The starting design is a 75-residue helical minibinder with no well-defined place on its target, a hemerythrin-like metal-binding domain protein from Noviherbaspirillum. Every structure and binding outcome here is computed rather than measured.

Target sequence: MCITLTPDSTTLGIAFMDDAHDALHRKLDQFSALSDDAFASAFEELIENVRAHFAEEEQAMQAIDFAGTSCHRGQHVQALSALHHALQRIREGAIAEGREVIGLFSQWLNFHIGSMDAMLALVMRDVQAEKASCVAA

Starting binder: MEDEEEEREEEEEEEEAQEEFIEALMEALKNLSPEEVRRVLISYIKFLLYFNKDNKHTKKLIERLAKILIKALKQ

Predicted starting complex, target first:
């Protein structure tokens, strides 16, 4: 398990997770060039993308009866709550606060991927390998 | 009485979830340099502080992370 401290994403070996993480990182990188007028709409799109991805992870956790579901979902709730609060502040005119939150969330996301998502991916790969072994026999 | 028992059960569940998180955190951090550990913890704490004013469990998590950060700074 590896936490990446650069913009490079951690590759987990689970396609839907790796694809979503890459898309999120690309969207986050775009924010520095956005005008204030475009910021709120882009931030709302980010929240929807984050929510959709978290829902996919939660569905995957349910499918394998993942032991760490409670902790993992709790982090998802915390992150979405922070993002929704920031969107409210952005719509009230606090764009600079929104830009700060993008930076904080980007770093939070890298940590989440390298810790919680990596643990989920490890278990998913083990389940997949176990099924492949049974089929080959 | 029953309100107190339900609240106590919620606190125990949240503390168990935080313990699981702390264990995962320590595993994730073990191969990082001290500078990387400090950066990750500081960024994570800053993000939680952004949303901390109305959530007692978040405040407890921040306290635990801060203790880990302080220990890392001394070593």
């Amino acid at each position: 398990m590896c936490i990446t401290l650069t913009p490079d994403s951690t590759t987990l070996g689970i396609a839907f997770m790796d694809d979503a993480h890459d898309a999120l990182h690309r969207k986050l990188d775009q924010f520095s060039a956005l005008s204030d007028d475009a910021f709120a709409s882009a931030f709302e799109e980010l929240i929807e993308n984050v929510r959709a991805h978290f829902a996919e992870e939660e569905q995957a956790m349910q499918a394998i009866d993942f032991a760490g579901t409670s902790c993992h979902r709790g982090q998802h709730v915390q992150a979405l709550s922070a993002l929704h609060h920031a969107l409210q502040r952005i719509r009230e005119g606090a764009i600079a606060e929104g830009r700060e939150v993008i930076g904080l969330f980007s770093q939070w996301l890298n940590f989440h991927i390298g810790s919680m998502d990596a643990m989920l991916a490890l278990v998913m790969r083990d389940v997949q390998a176990e099924k492949a072994s049974c089929v080959a026999a | 009485m029953e309100d107190e028992e339900e609240e106590r059960e919620e606190e125990e569940e949240e503390e168990e979830a935080q313990e699981e998180f702390i264990e995962a955190l320590m595993e994730a951090l073990k191969n990082l340099s001290p500078e990387e550990v400090r950066r990750v913890l500081i960024s994570y704490i800053k993000f939680l502080l952004y949303f901390n004013k109305d959530n007692k469990h978040t405040k407890k998590l921040i306290e635990r992370l801060a203790k880990i950060l302080i220990k890392a700074l001394k070593q």

## Positions 24, 44 and 50

The binder is altered by changing alanine 24 to isoleucine, tyrosine 44 to histidine and tyrosine 50 to leucine. Its predicted grip tightens greatly, making this variant the incumbent, the design on which further changes are built.

A definite pose appears. Ile24, on helix 1, meets target Met116 and Met119. On helix 2, His44 lies against target Trp108 and Phe111, and Leu50 touches target Val101. Covering these hydrophobic residues probably helps, though no single change can take the credit.

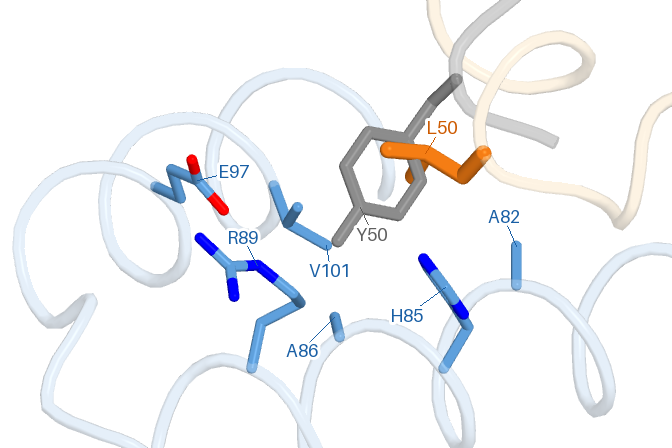
Tyrosine 50 (gray) to leucine (orange), with target residues including Ala82, His85 and Val101 in blue. In every panel, a dashed line is a polar contact in that particular model; only those that persist from model to model count as bonds in the text.

## Positions 13, 21, 46 and 48

With glutamate 13 to aspartate, phenylalanine 21 to tryptophan, lysine 46 to glutamate and leucine 48 to lysine, the binder is predicted to grip far worse. It has no reliable pose. In the incumbent, Phe21 nestles against target Gln75, Phe111 and Met116, Lys46 against target Leu104, and Leu48 against target Gln78. Extra bulk or altered charge could disturb any of these.

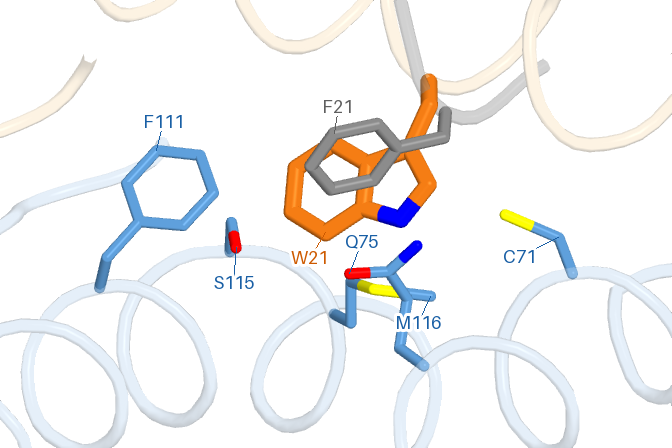
Phenylalanine 21 to tryptophan, overlaid on the earlier pose, near target Gln75, Phe111 and Met116.

## Position 61

Here's what leucine 61 to asparagine does: it sharply lowers predicted affinity. Leu61, on helix 3, only grazes target Gln75 and Gln78, so contacts hardly explain why the pose is lost. Perhaps the leucine supports the binder's own fold.

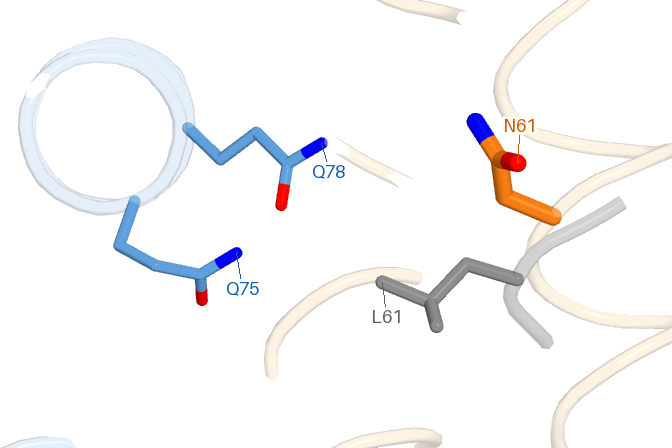
Leucine 61 to asparagine, near target Gln75 and Gln78.

## Positions 31, 44 and 47

If we change asparagine 31 to valine, histidine 44 to tyrosine and phenylalanine 47 to tryptophan, binding is expected to weaken greatly. No clear pose remains. The incumbent's Phe47 sits among target Ala79, Ala82, Leu104, Phe105 and Trp108, with His44 a helical turn away on the binder. Larger rings may overcrowd this area.

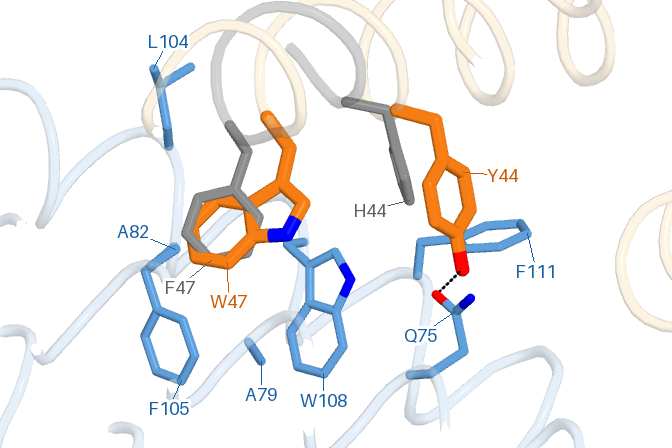
Phenylalanine 47 to tryptophan and histidine 44 to tyrosine, near target Leu104, Trp108 and Phe111.

## Positions 25, 43, 47 and 51

Changing leucine 25 to methionine, serine 43 to alanine, phenylalanine 47 to glutamate and phenylalanine 51 to tyrosine greatly weakens modelled binding. The binder's placement becomes uncertain. Its Glu47 is the likeliest cause, since burying a charge in a hydrophobic patch is costly.

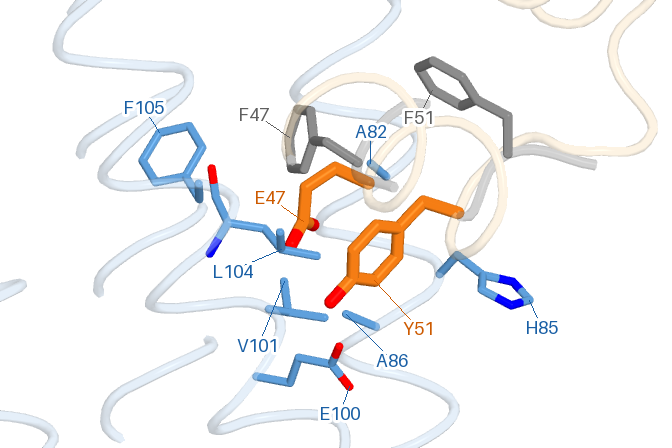
Phenylalanine 47 to glutamate and phenylalanine 51 to tyrosine, overlaid on the earlier pose, near target Ala82, His85 and Leu104.

## Position 47

The binder is altered by changing phenylalanine 47 to leucine. Its predicted grip tightens, and this variant becomes the incumbent.

Leu47 keeps target Ala82, Leu104 and Trp108 while giving up Ala79 and Phe105. Elsewhere on the binder, Lys46 gains a salt bridge to target Glu100, Ser43 loses its hydrogen bond and packing with target Gln107, and Phe21 leaves target Phe111. The smaller side chain may let helix 2 settle more comfortably, outweighing the lost contacts.

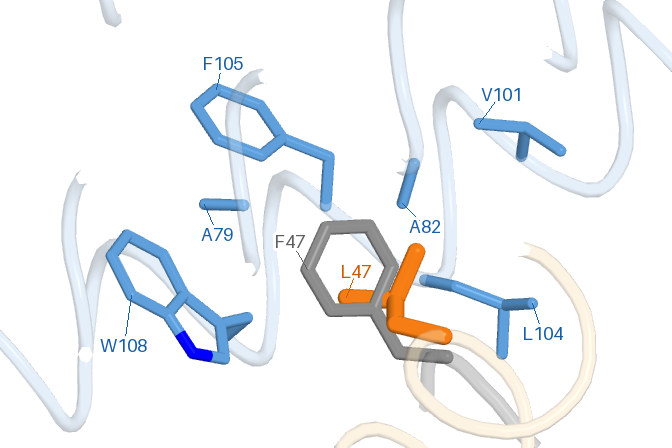
Phenylalanine 47 to leucine, near target Ala82, Leu104 and Trp108.

## Positions 20, 25 and 40

With glutamate 20 to methionine, leucine 25 to asparagine and valine 40 to leucine, the modelled grip is far worse. The pose is lost. Glu20 had rested on target Cys71, and Leu25 and Val40 on target Phe111. Asparagine, polar and a poor helix former, seems ill suited to covering that ring, though the other changes may contribute.

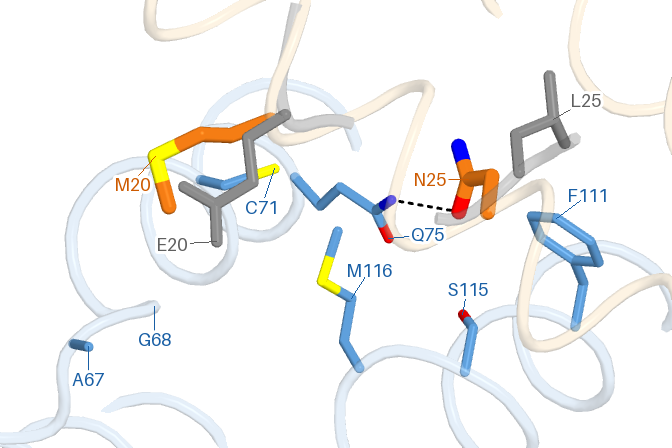
Leucine 25 to asparagine and glutamate 20 to methionine, near target Cys71 and Phe111.

## Positions 32, 40, 46 and 71

Here's what leucine 32 to methionine, valine 40 to threonine, lysine 46 to isoleucine and lysine 71 to glutamate do: they lower predicted affinity steeply. The variant finds no convincing pose. Ile46 cannot form the salt bridge to target Glu100, and both lysine changes make an acidic binder more negative, which could matter even though its Lys71 has no lasting target contact.

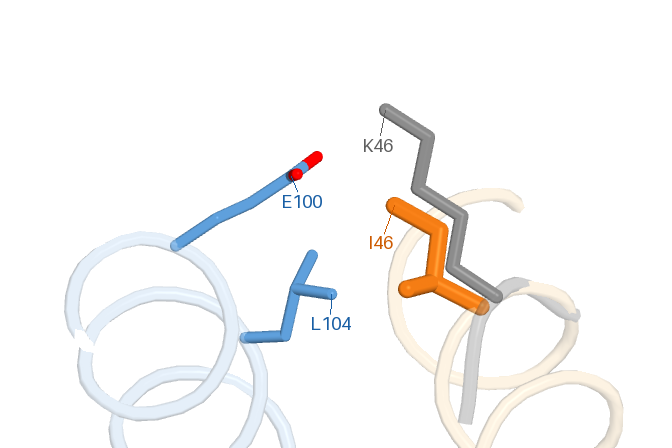
Lysine 46 to isoleucine, overlaid on the earlier pose, near target Glu100 and Leu104.

## Position 44

If histidine 44 is changed to glutamine, binding is expected to weaken. Gln44 only brushes target Gln75, Trp108 and Phe111. The binder also loses its salt bridge from Lys46 and some packing by Leu47 and Leu50. Histidine's compact ring probably fits the target's aromatic pair better than a flexible amide does.

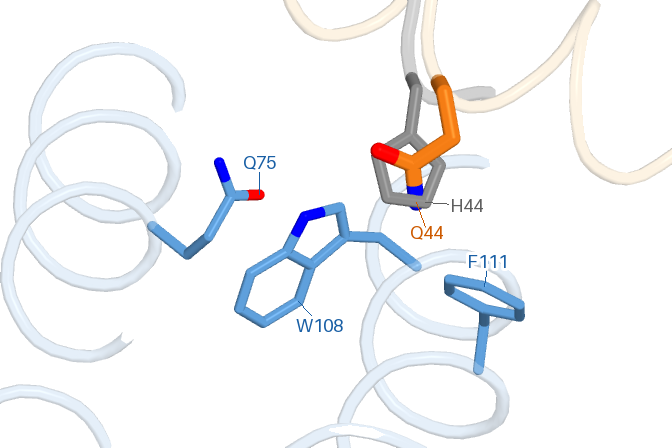
Histidine 44 to glutamine, near target Gln75, Trp108 and Phe111.

## Position 50

Changing leucine 50 to lysine greatly weakens predicted binding. In the incumbent, Leu50 lies against target Ala82 and His85, with a backbone hydrogen bond to the latter. With lysine there is no settled pose, suggesting that this surface accommodates a positive charge poorly.

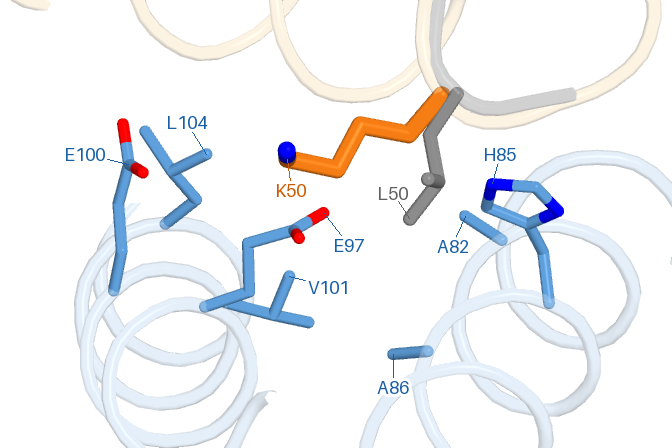
Leucine 50 to lysine, near target Ala82 and His85.

## Positions 21, 39, 47 and 53

The binder is altered by changing phenylalanine 21 to leucine, arginine 39 to histidine, leucine 47 to tyrosine and lysine 53 to threonine. Its computed grip loosens drastically, leaving no dependable pose. Tyr47 may force a hydroxyl into the hydrophobic patch. Also at risk are the contacts of Phe21 with target Gln75 and Met116, and of Arg39 with target Gln107.

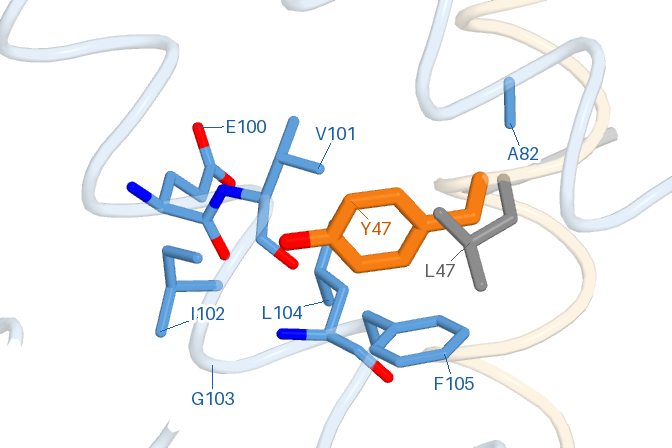
Leucine 47 to tyrosine, overlaid on the earlier pose, near target Ala82, Leu104 and Phe105.

## Position 24

With isoleucine 24 to arginine, the binder is predicted to grip far worse. It no longer docks convincingly. Ile24 had packed against target Met116 and Met119, which probably offer a charged group little in return for the water it must shed.

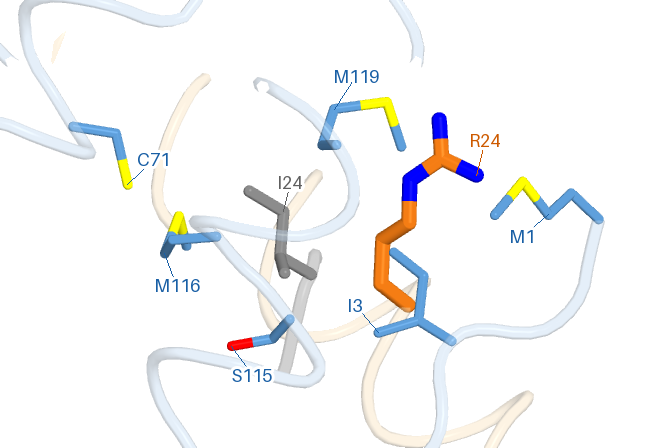
Isoleucine 24 to arginine, near target Met116 and Met119.

## Position 51

Here's what phenylalanine 51 to leucine does: it raises predicted affinity, giving a new incumbent. In the loop after helix 2, Phe51 had rested on target Ser81, whereas Leu51 reaches target Gln78 and Ala82 as well. The binder's Leu50 loses its backbone hydrogen bond, but a closer fit against the target helix seems to compensate.

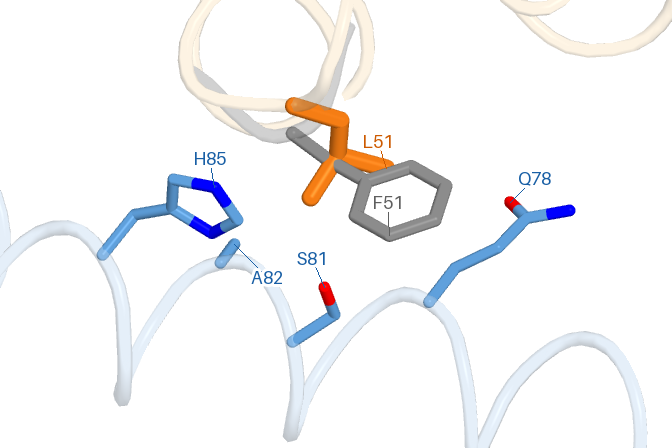
Phenylalanine 51 to leucine, near target Gln78, Ser81 and Ala82.

## Positions 17, 25, 26 and 43

If we change alanine 17 to leucine, leucine 25 to methionine, methionine 26 to leucine and serine 43 to alanine, binding is expected to improve. All four carry forward.

Leu17 packs against target Ser70 and Cys71, which alanine scarcely reached. Met25 and Ala43 keep their respective target partners, Phe111 and Leu104, while Leu26 stays off the interface. The binder's Leu29 gains target Phe111, and its Leu51 leaves target Gln78. Broader hydrophobic coverage is a plausible explanation, but the contributions cannot be separated.

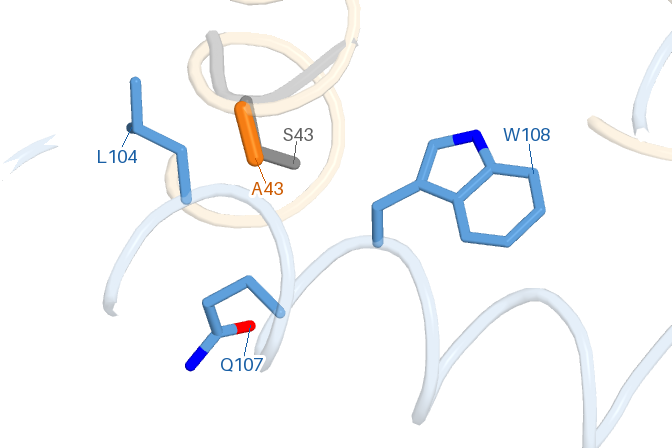
Serine 43 to alanine, near target Leu104, Gln107 and Trp108.

## Positions 44, 50 and 71

Changing histidine 44 to arginine, leucine 50 to lysine and lysine 71 to glutamate greatly weakens computed binding. The pose is lost, as it was with Lys50 alone. Arg44 may add to the damage by disrupting the packing against target Trp108 and Phe111.

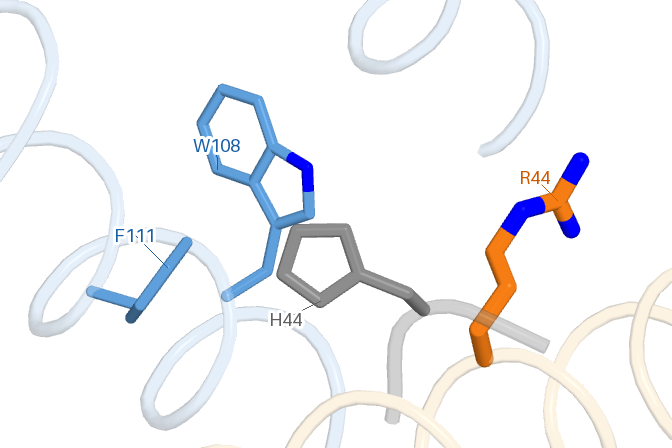
Histidine 44 to arginine, overlaid on the earlier pose, near target Trp108 and Phe111.

## Position 40

The binder is altered by changing valine 40 to threonine. Its predicted grip stays about the same, and the incumbent keeps valine. Both side chains pack against target Phe111, presumably because they share a branched shape.

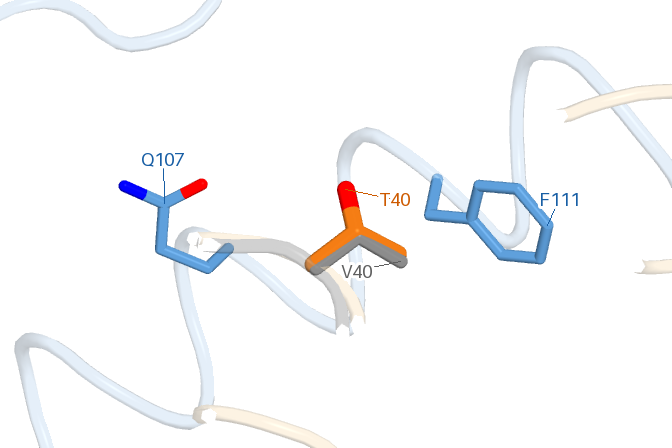
Valine 40 to threonine, near target Gln107 and Phe111.

## Positions 13, 32 and 40

With glutamate 13 to phenylalanine, leucine 32 to methionine and valine 40 to threonine, the modelled grip is about the same, so the incumbent stands. Phe13 picks up target Ser70. Met32 and Thr40 stay on target Phe111, while the binder's Leu29 slips off it. A new contact need not bring a net gain.

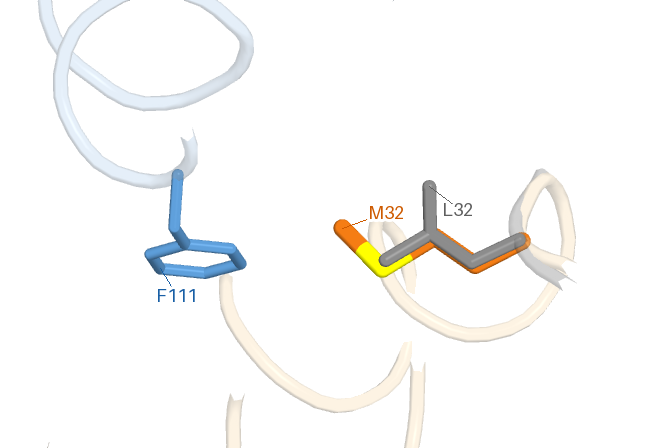
Leucine 32 to methionine, beside target Phe111.

## What this target wants

The best design is the incumbent formed by the changes at positions 17, 25, 26 and 43, which also carries Ile24, His44, Leu47, Leu50 and Leu51. It has a confidently modelled interface and is predicted to bind far better than the start.

Final binder: MEDEEEEREEEEEEEELQEEFIEIMLEALKNLSPEEVRRVLIAHIKLLLLLNKDNKHTKKLIERLAKILIKALKQ

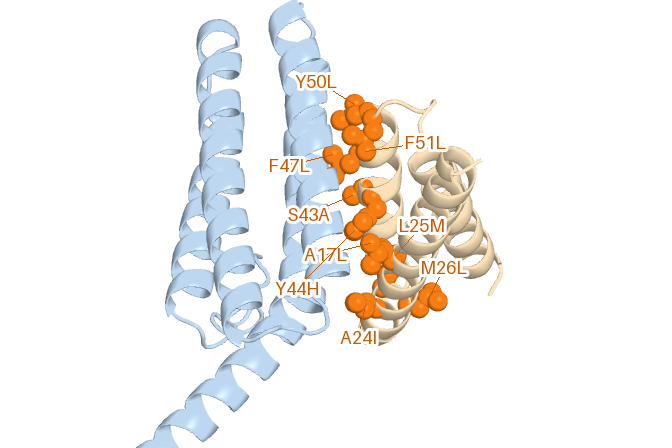
The final complex, with the target pale blue, the binder pale orange and side chains that differ from the start as orange spheres.

The predictions favor a largely hydrophobic face across two helices. On helix 1, that means Ile24 against target Met116 and Met119, flanked by Leu17 and Phe21, with nonpolar side chains such as Met25 around target Phe111. On helix 2 and the following loop, they favor histidine at 44 against target Trp108 and Phe111, and leucines at 47, 50 and 51 around target Ala82. Leucine outperforms phenylalanine at both 47 and 51. Lys46 offers a positive partner for target Glu100, and position 40 accepts valine or threonine.

The clearest things to avoid in the binder are arginine at 24, lysine at 50, glutamine at 44 and asparagine at 61, even though that last position hardly meets the target. Charge or larger rings at 47 also look unfavorable, though that evidence comes only from combined changes.